# Fitting an antibody to a loop and strand of the TBC1D9 GRAM domain

This site on the GRAM domain of human TBC1 domain family member 9 posed a mixed chemical problem. Nonpolar side chains lay beside charged ones and an accessible strand backbone, so a binder had to cover greasy surface while compensating polar groups for the water they lost.

Target sequence: ERYRALFRLPKDEKLDGHTDCTLWTPFNKMHILGQMFVSTNYICFTSKEENLCSLIIPLREVTIVEKAD

Starting antibody Fv: VH: QVQLQQSGPRLVRPSQTLSLTCAISGDSITNNYILWSWIRQSPSRGLEWLGRTRVGYINFNDYAVSVKSRITVNPDTSRNQFTLQLNSVTPEDTALYYCARAVFDYDTYSDYGFDYWGQGTLVTVSS VL: QSALTQPASVSGSPGQSITISCTGTSSDIGRYNEVNWYQQHPDKAPKVLLYEVSKRPSGVSSRFSGSKSGNTASLTISGLQAEDQADYHCSSLSGSSPYVFGGGTKLTVL

Computed backbone of the complex, before any changes:
Amino acid sequence: ERYRALFRLPKDEKLDGHTDCTLWTPFNKMHILGQMFVSTNYICFTSKEENLCSLIIPLREVTIVEKAD
Amino acid sequence: QVQLQQSGPRLVRPSQTLSLTCAISGDSITNNYILWSWIRQSPSRGLEWLGRTRVGYINFNDYAVSVKSRITVNPDTSRNQFTLQLNSVTPEDTALYYCARAVFDYDTYSDYGFDYWGQGTLVTVSS
Amino acid sequence: QSALTQPASVSGSPGQSITISCTGTSSDIGRYNEVNWYQQHPDKAPKVLLYEVSKRPSGVSSRFSGSKSGNTASLTISGLQAEDQADYHCSSLSGSSPYVFGGGTKLTVL
Repeated sequence: ERYRALFRLPKDEKLDGHTDCTLWTPFNKMHILGQMFVSTNYICFTSKEENLCSLIIPLREVTIVEKAD
Repeated sequence: QVQLQQSGPRLVRPSQTLSLTCAISGDSITNNYILWSWIRQSPSRGLEWLGRTRVGYINFNDYAVSVKSRITVNPDTSRNQFTLQLNSVTPEDTALYYCARAVFDYDTYSDYGFDYWGQGTLVTVSS
Repeated sequence: QSALTQPASVSGSPGQSITISCTGTSSDIGRYNEVNWYQQHPDKAPKVLLYEVSKRPSGVSSRFSGSKSGNTASLTISGLQAEDQADYHCSSLSGSSPYVFGGGTKLTVL
């Protein structure tokens, strides 16, 4: 599938959902427009601007999830 | 013990692509605390930051506005190095090019400046 | 985008204190504390002296100090020594770039 190829994920990974969003990065302190994807074992992001930003986090390595106000 | 070793051609013709490589020893390009940059220096413009990359859970590239349409910084994790590609060069791109690293502080969201630099590569753009 | 302004040259005698200024705008030095100073001897790469306005990396002499007020950052070198003769560069985070540099200052030790 396109999702698994985009992030080089295992062939048995199944996409649960995706949404347009922004990712705030501490490196430039800016919101980067893109898409977030959540699958069985991964949270992924890719920026709308090509080659700007991507994120691949195995869910088993997530220790804290907090809602920011 | 960190060392950045540069390589690449010193003469490039106008309209061609300038390509330089920075090989890293004593550290890893995938170190989540490091931002890897290219910086150039010329008598007329002084030091000029061109772009940076970081590799890890978040892959991130950032480019100076002045070169954003022509620049790519590519990490190569298998060779522990990163490259500068600057397209469509003109004599204005003649400069001494450095790669450099900065350690990023996740508590303050800032870095400690460029603590290790490559040896520099003087690139002349001329017909 | 903003360029940081430094004096082209400064001079001092051994033992004296000198100050090098770096003036930007409210969009860089006036807004952010990510202000760095670098020392560069001839034919060598720059070496970071200070980061975050006034913080010294390990191994940098306490003779080097930094401050800022408004849109101007300052590097002060006390107890000037012959080896301090070099070029000095400032940099700052700005709204448009993570690193904008000053034009550099040549320090001559008399």

Every structure and binding outcome here came from computation, and none was measured. HC and LC mark the antibody's heavy and light chains, each numbered sequentially rather than by an antibody convention.

In the starting model, residues from all the heavy-chain CDRs gathered around target F27, in a loop. CDR-H2 also ran along the target strand bearing S54 and I56, while LC E34 paired with target K29. This design served as the first lead.

## 1. HC I58M

The HC I58M mutant was predicted to bind about as avidly as the current lead, which stayed in place. In CDR-H2, isoleucine lay against target F27 and L55, and the longer methionine also reached L23 and C53. However, HC N59 lost its side-chain hydrogen bond to target S54, so gains and losses may have cancelled.

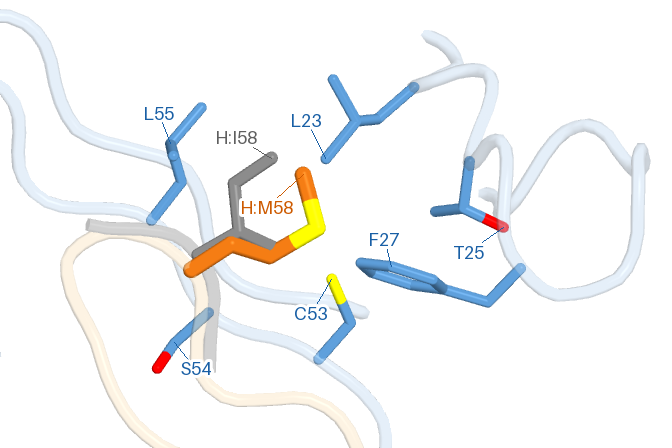
HC I58M with the old side chain in gray, the new one in orange, and target L23, T25, F27, C53, S54 and L55 in blue. Only one of the repeated predictions is pictured each time, with dashes for its possible hydrogen bonds; the description keeps to bonds found in a majority of the models.

## 2. HC F104W

Against the current lead, HC F104W lost on predicted affinity and was dropped. Either ring at this CDR-H3 position touched target P26 and F27. With tryptophan, HC F60 lost contact with target I32 and C53, and framework HC K68 lost its salt bridge to target E49. The larger ring may have shifted how the antibody sat.

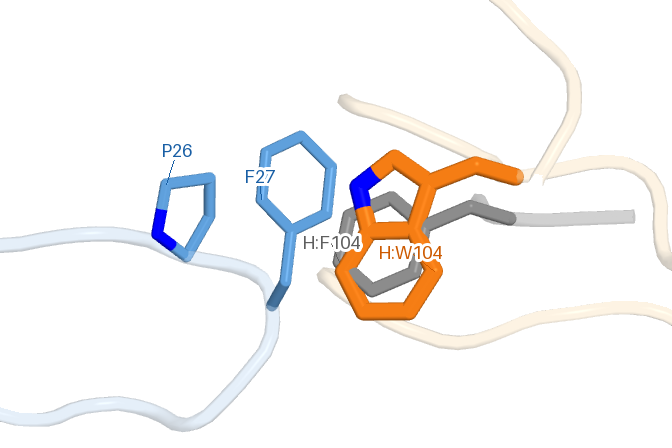
HC F104W beside target P26 and F27.

## 3. HC Y109L

HC Y109L was modelled as probably looser than the current lead and was set aside. Leucine preserved this CDR-H3 residue's packing against target W24 and P26 and its backbone hydrogen bond to K29. New contacts appeared elsewhere, but HC N59 lost a hydrogen bond to target S54, and HC F60 left target N28. A broad ring may cover tryptophan and proline better than a branched chain does.

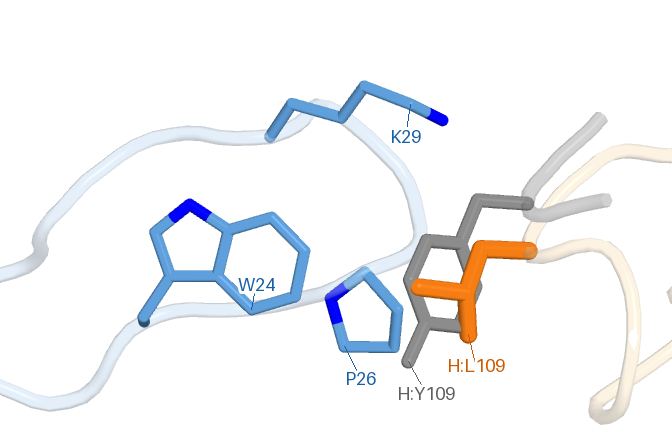
HC Y109L with target W24, P26 and K29.

## 4. HC N59L

The binder with HC N59L was expected to bind less avidly than the current lead and was not kept. This CDR-H2 asparagine hydrogen-bonded to target S54 through both backbone and side chain, whereas leucine could offer only its backbone. HC I58 also lost target F27, and HC F60 lost target C53. A nonpolar group seemed poorly suited to facing serine.

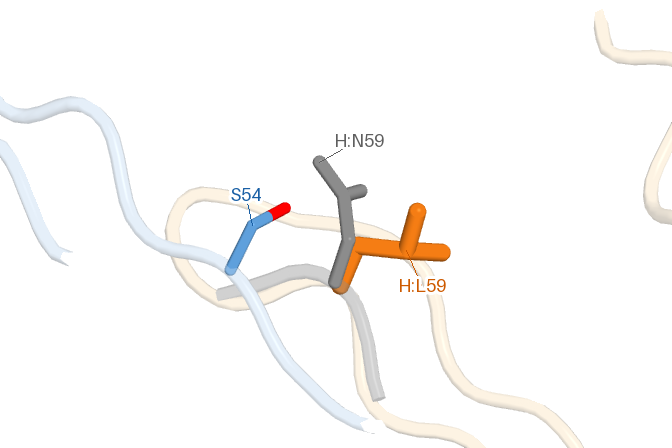
HC N59L next to target S54.

## 5. LC L93F

LC L93F won slightly on predicted affinity and became the current lead. The CDR-L3 leucine had only grazed target K29, but phenylalanine rested against N28 and K29. HC R52 also gained packing against target F27. The ring plausibly filled spare room, since lysine's hydrocarbon stem offers a surface for packing.

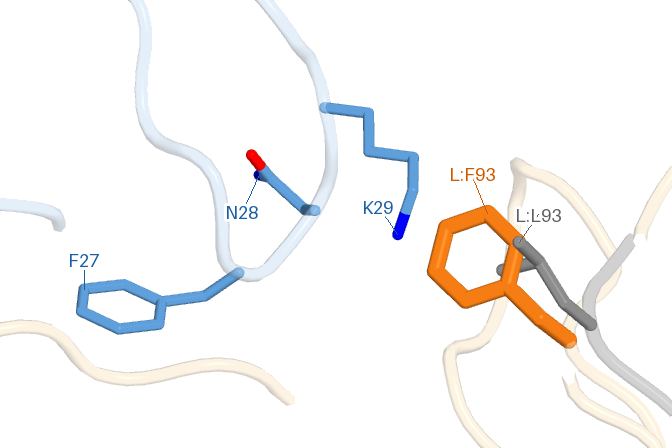
LC L93F with target F27, N28 and K29.

## 6. HC L35F

HC L35F was computed to be probably tighter than the current lead and was carried forward alongside LC L93F. Both residues at this CDR-H1 position contacted target F27, while HC R52 gave up its recently gained packing there. The contacts alone did not explain the improvement, though a snugger fit between aromatic rings could have contributed.

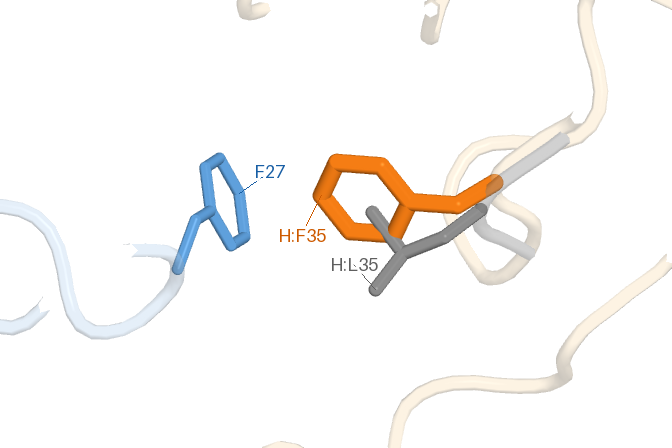
HC L35F beside target F27.

## 7. HC N61S

With HC N61S, the binder was predicted to hold the target about as avidly as the current lead, so asparagine stayed. Serine kept the backbone pairing between CDR-H2 and target L52 but lost the hydrogen bond to the backbone of target N51. That bond apparently added little, perhaps because water could replace it.

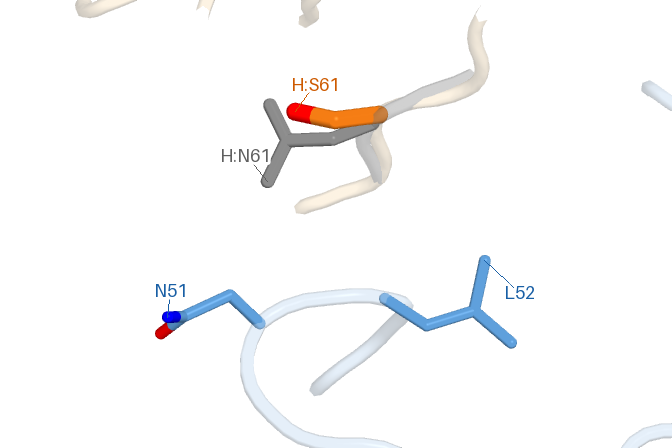
HC N61S with target N51 and L52.

## 8. LC E34Y

Against the current lead, LC E34Y lost heavily on predicted affinity and was discarded. The CDR-L1 glutamate had formed a salt bridge with target K29. The mutant could not be placed reliably on the target, leaving its contacts uncertain. Lost charge, added bulk or both could have been responsible.

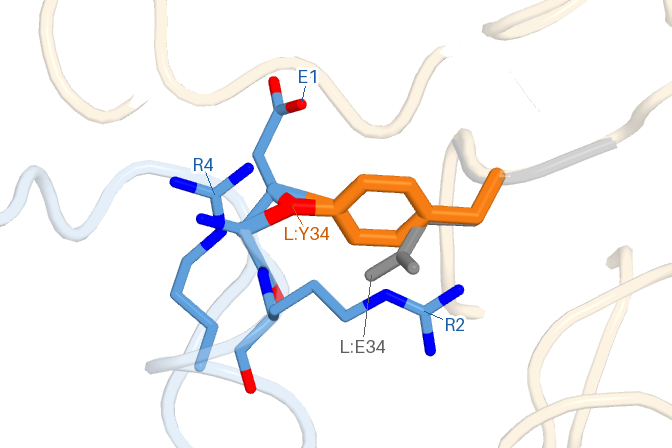
LC E34Y, with the old binder overlaid on the new pose and target E1, R2 and R4 drawn.

## 9. LC E34D

LC E34D was modelled as probably indistinguishable from the current lead, which kept its glutamate. The shorter aspartate still formed the salt bridge with target K29, and LC S96 picked up contact with target M30. Read alongside the tyrosine result, this suggested that negative charge mattered more than exact reach.

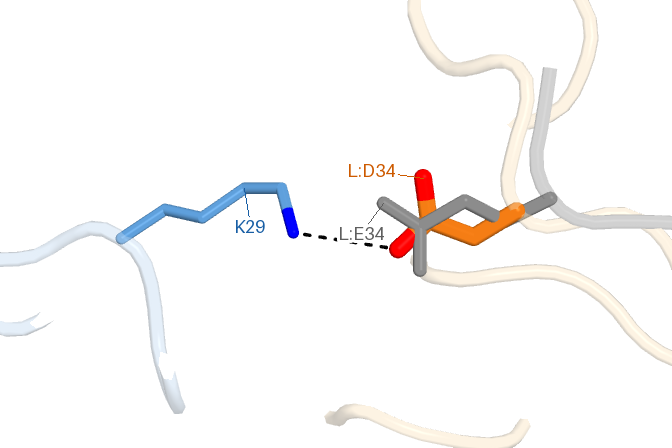
LC E34D next to target K29.

## 10. HC Y106D

The HC Y106D mutant was expected to bind far less avidly than the current lead and was rejected. The CDR-H3 tyrosine had leaned on target F27, whereas aspartate found no stable partner. Despite some gains elsewhere, HC R54 and HC I58 also lost target F27, and HC Y57 lost packing against target E61. Replacing a ring with a small, charged group probably disrupted the enclosure around target F27.

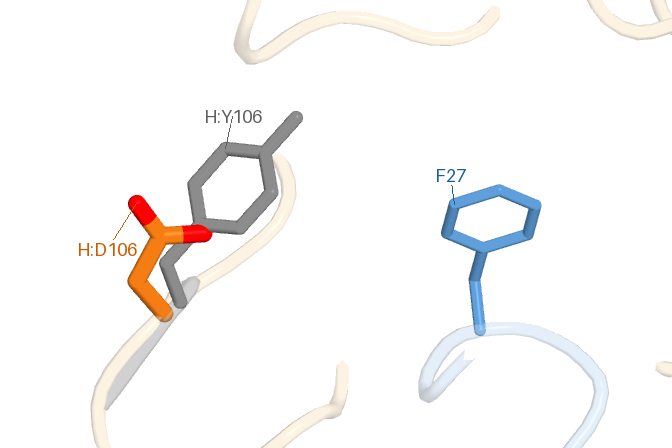
HC Y106D beside target F27.

## 11. LC F93D

LC F93D lost to the current lead on computed affinity, so phenylalanine remained. Aspartate traded packing against target N28 and K29 for a salt bridge to K29. HC F60 gained target L52 but lost I32, and HC Y57 no longer lay against target P58 and E61. With LC E34 already paired to that lysine, another acid may have repaid little of the lost packing.

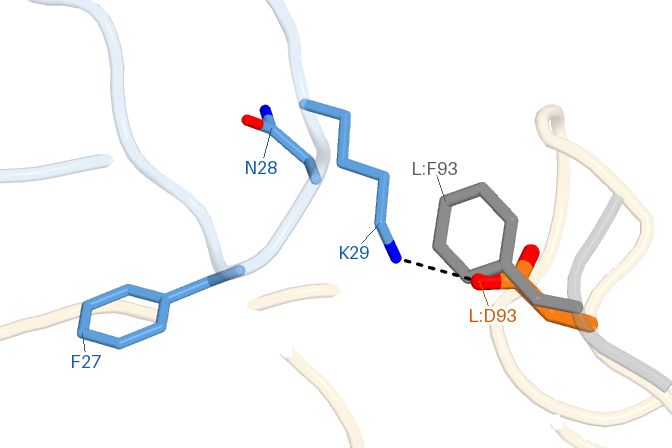
LC F93D with target F27, N28 and K29.

## 12. HC N61H

The prediction for HC N61H was probably no different from the current lead, and the substitution was not adopted. Histidine reproduced asparagine's hydrogen bond to the target N51 backbone and its backbone pairing with L52. As with serine, the main chain appeared to supply what mattered.

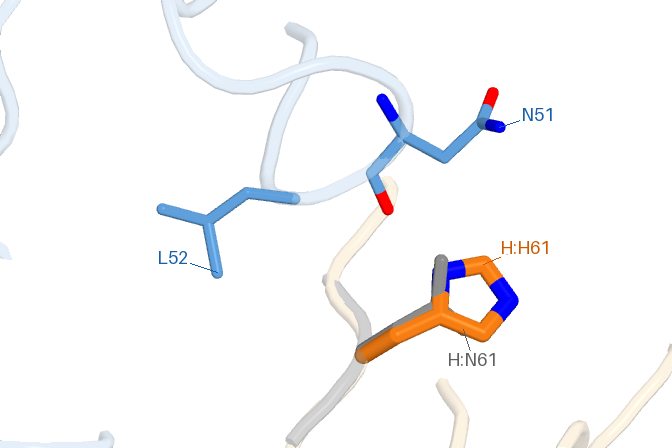
HC N61H with target N51 and L52.

## 13. HC N59L

Tried again with HC L35F and LC L93F present, HC N59L was predicted to bind less avidly than the current lead and was dropped. The side-chain hydrogen bond to target S54 vanished while the backbone pairing survived. No other contacts changed this time, strengthening the inference that asparagine's polar side chain was useful.

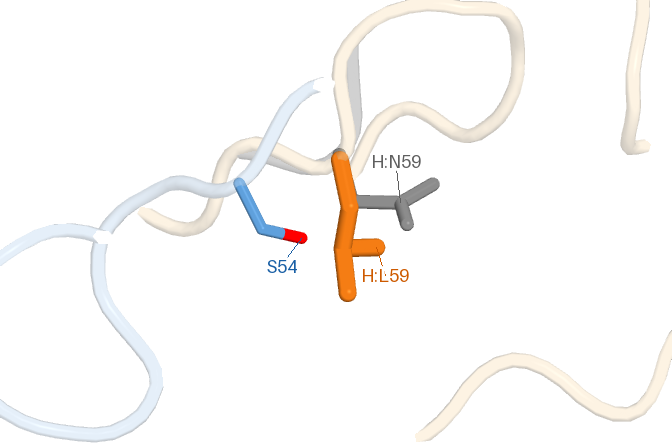
HC N59L beside target S54.

## 14. HC R54L

HC R54L won narrowly on predicted affinity and became the current lead. Like arginine, leucine at this CDR-H2 position touched target F27, and HC I58 gained contact with target C53. Arginine had made no salt bridge to the target, so leucine may have supplied similar packing without the cost of partly burying a charge.

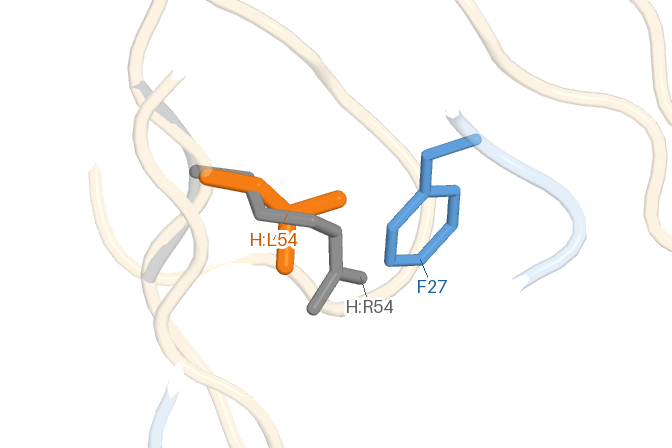
HC R54L next to target F27.

## The final design and what the target wants

The best design combined HC L35F/R54L with LC L93F. It was predicted to bind far better than the start, with moderate confidence in the modelled interface.

Final sequence: VH: QVQLQQSGPRLVRPSQTLSLTCAISGDSITNNYIFWSWIRQSPSRGLEWLGRTLVGYINFNDYAVSVKSRITVNPDTSRNQFTLQLNSVTPEDTALYYCARAVFDYDTYSDYGFDYWGQGTLVTVSS VL: QSALTQPASVSGSPGQSITISCTGTSSDIGRYNEVNWYQQHPDKAPKVLLYEVSKRPSGVSSRFSGSKSGNTASLTISGLQAEDQADYHCSSFSGSSPYVFGGGTKLTVL

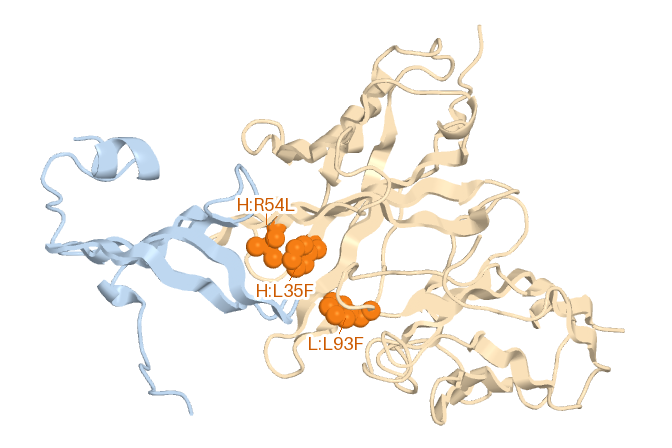
The whole final complex, with the target in pale blue, the binder in pale orange and side chains that differ from the start as orange spheres.

The predictions favored a largely nonpolar enclosure for target F27, built from aromatic HC F35, F60, F104 and Y106, leucine at HC 54, and isoleucine or methionine at HC 58. Nearby, target W24 and P26 were better served by tyrosine than by leucine at HC 109. Around target K29, the favored arrangement was an acid at LC 34 and phenylalanine at LC 93.

Along the target strand and adjoining loop, HC Y57, N59 and N61 supplied backbone pairing. Asparagine was preferred to leucine at HC 59, while HC 61 also tolerated serine or histidine.

The predictions argued against enlarging HC F104 to tryptophan, replacing the LC 34 acid with tyrosine, or exchanging the rings at HC 106 and LC 93 for aspartate, even where that created a salt bridge.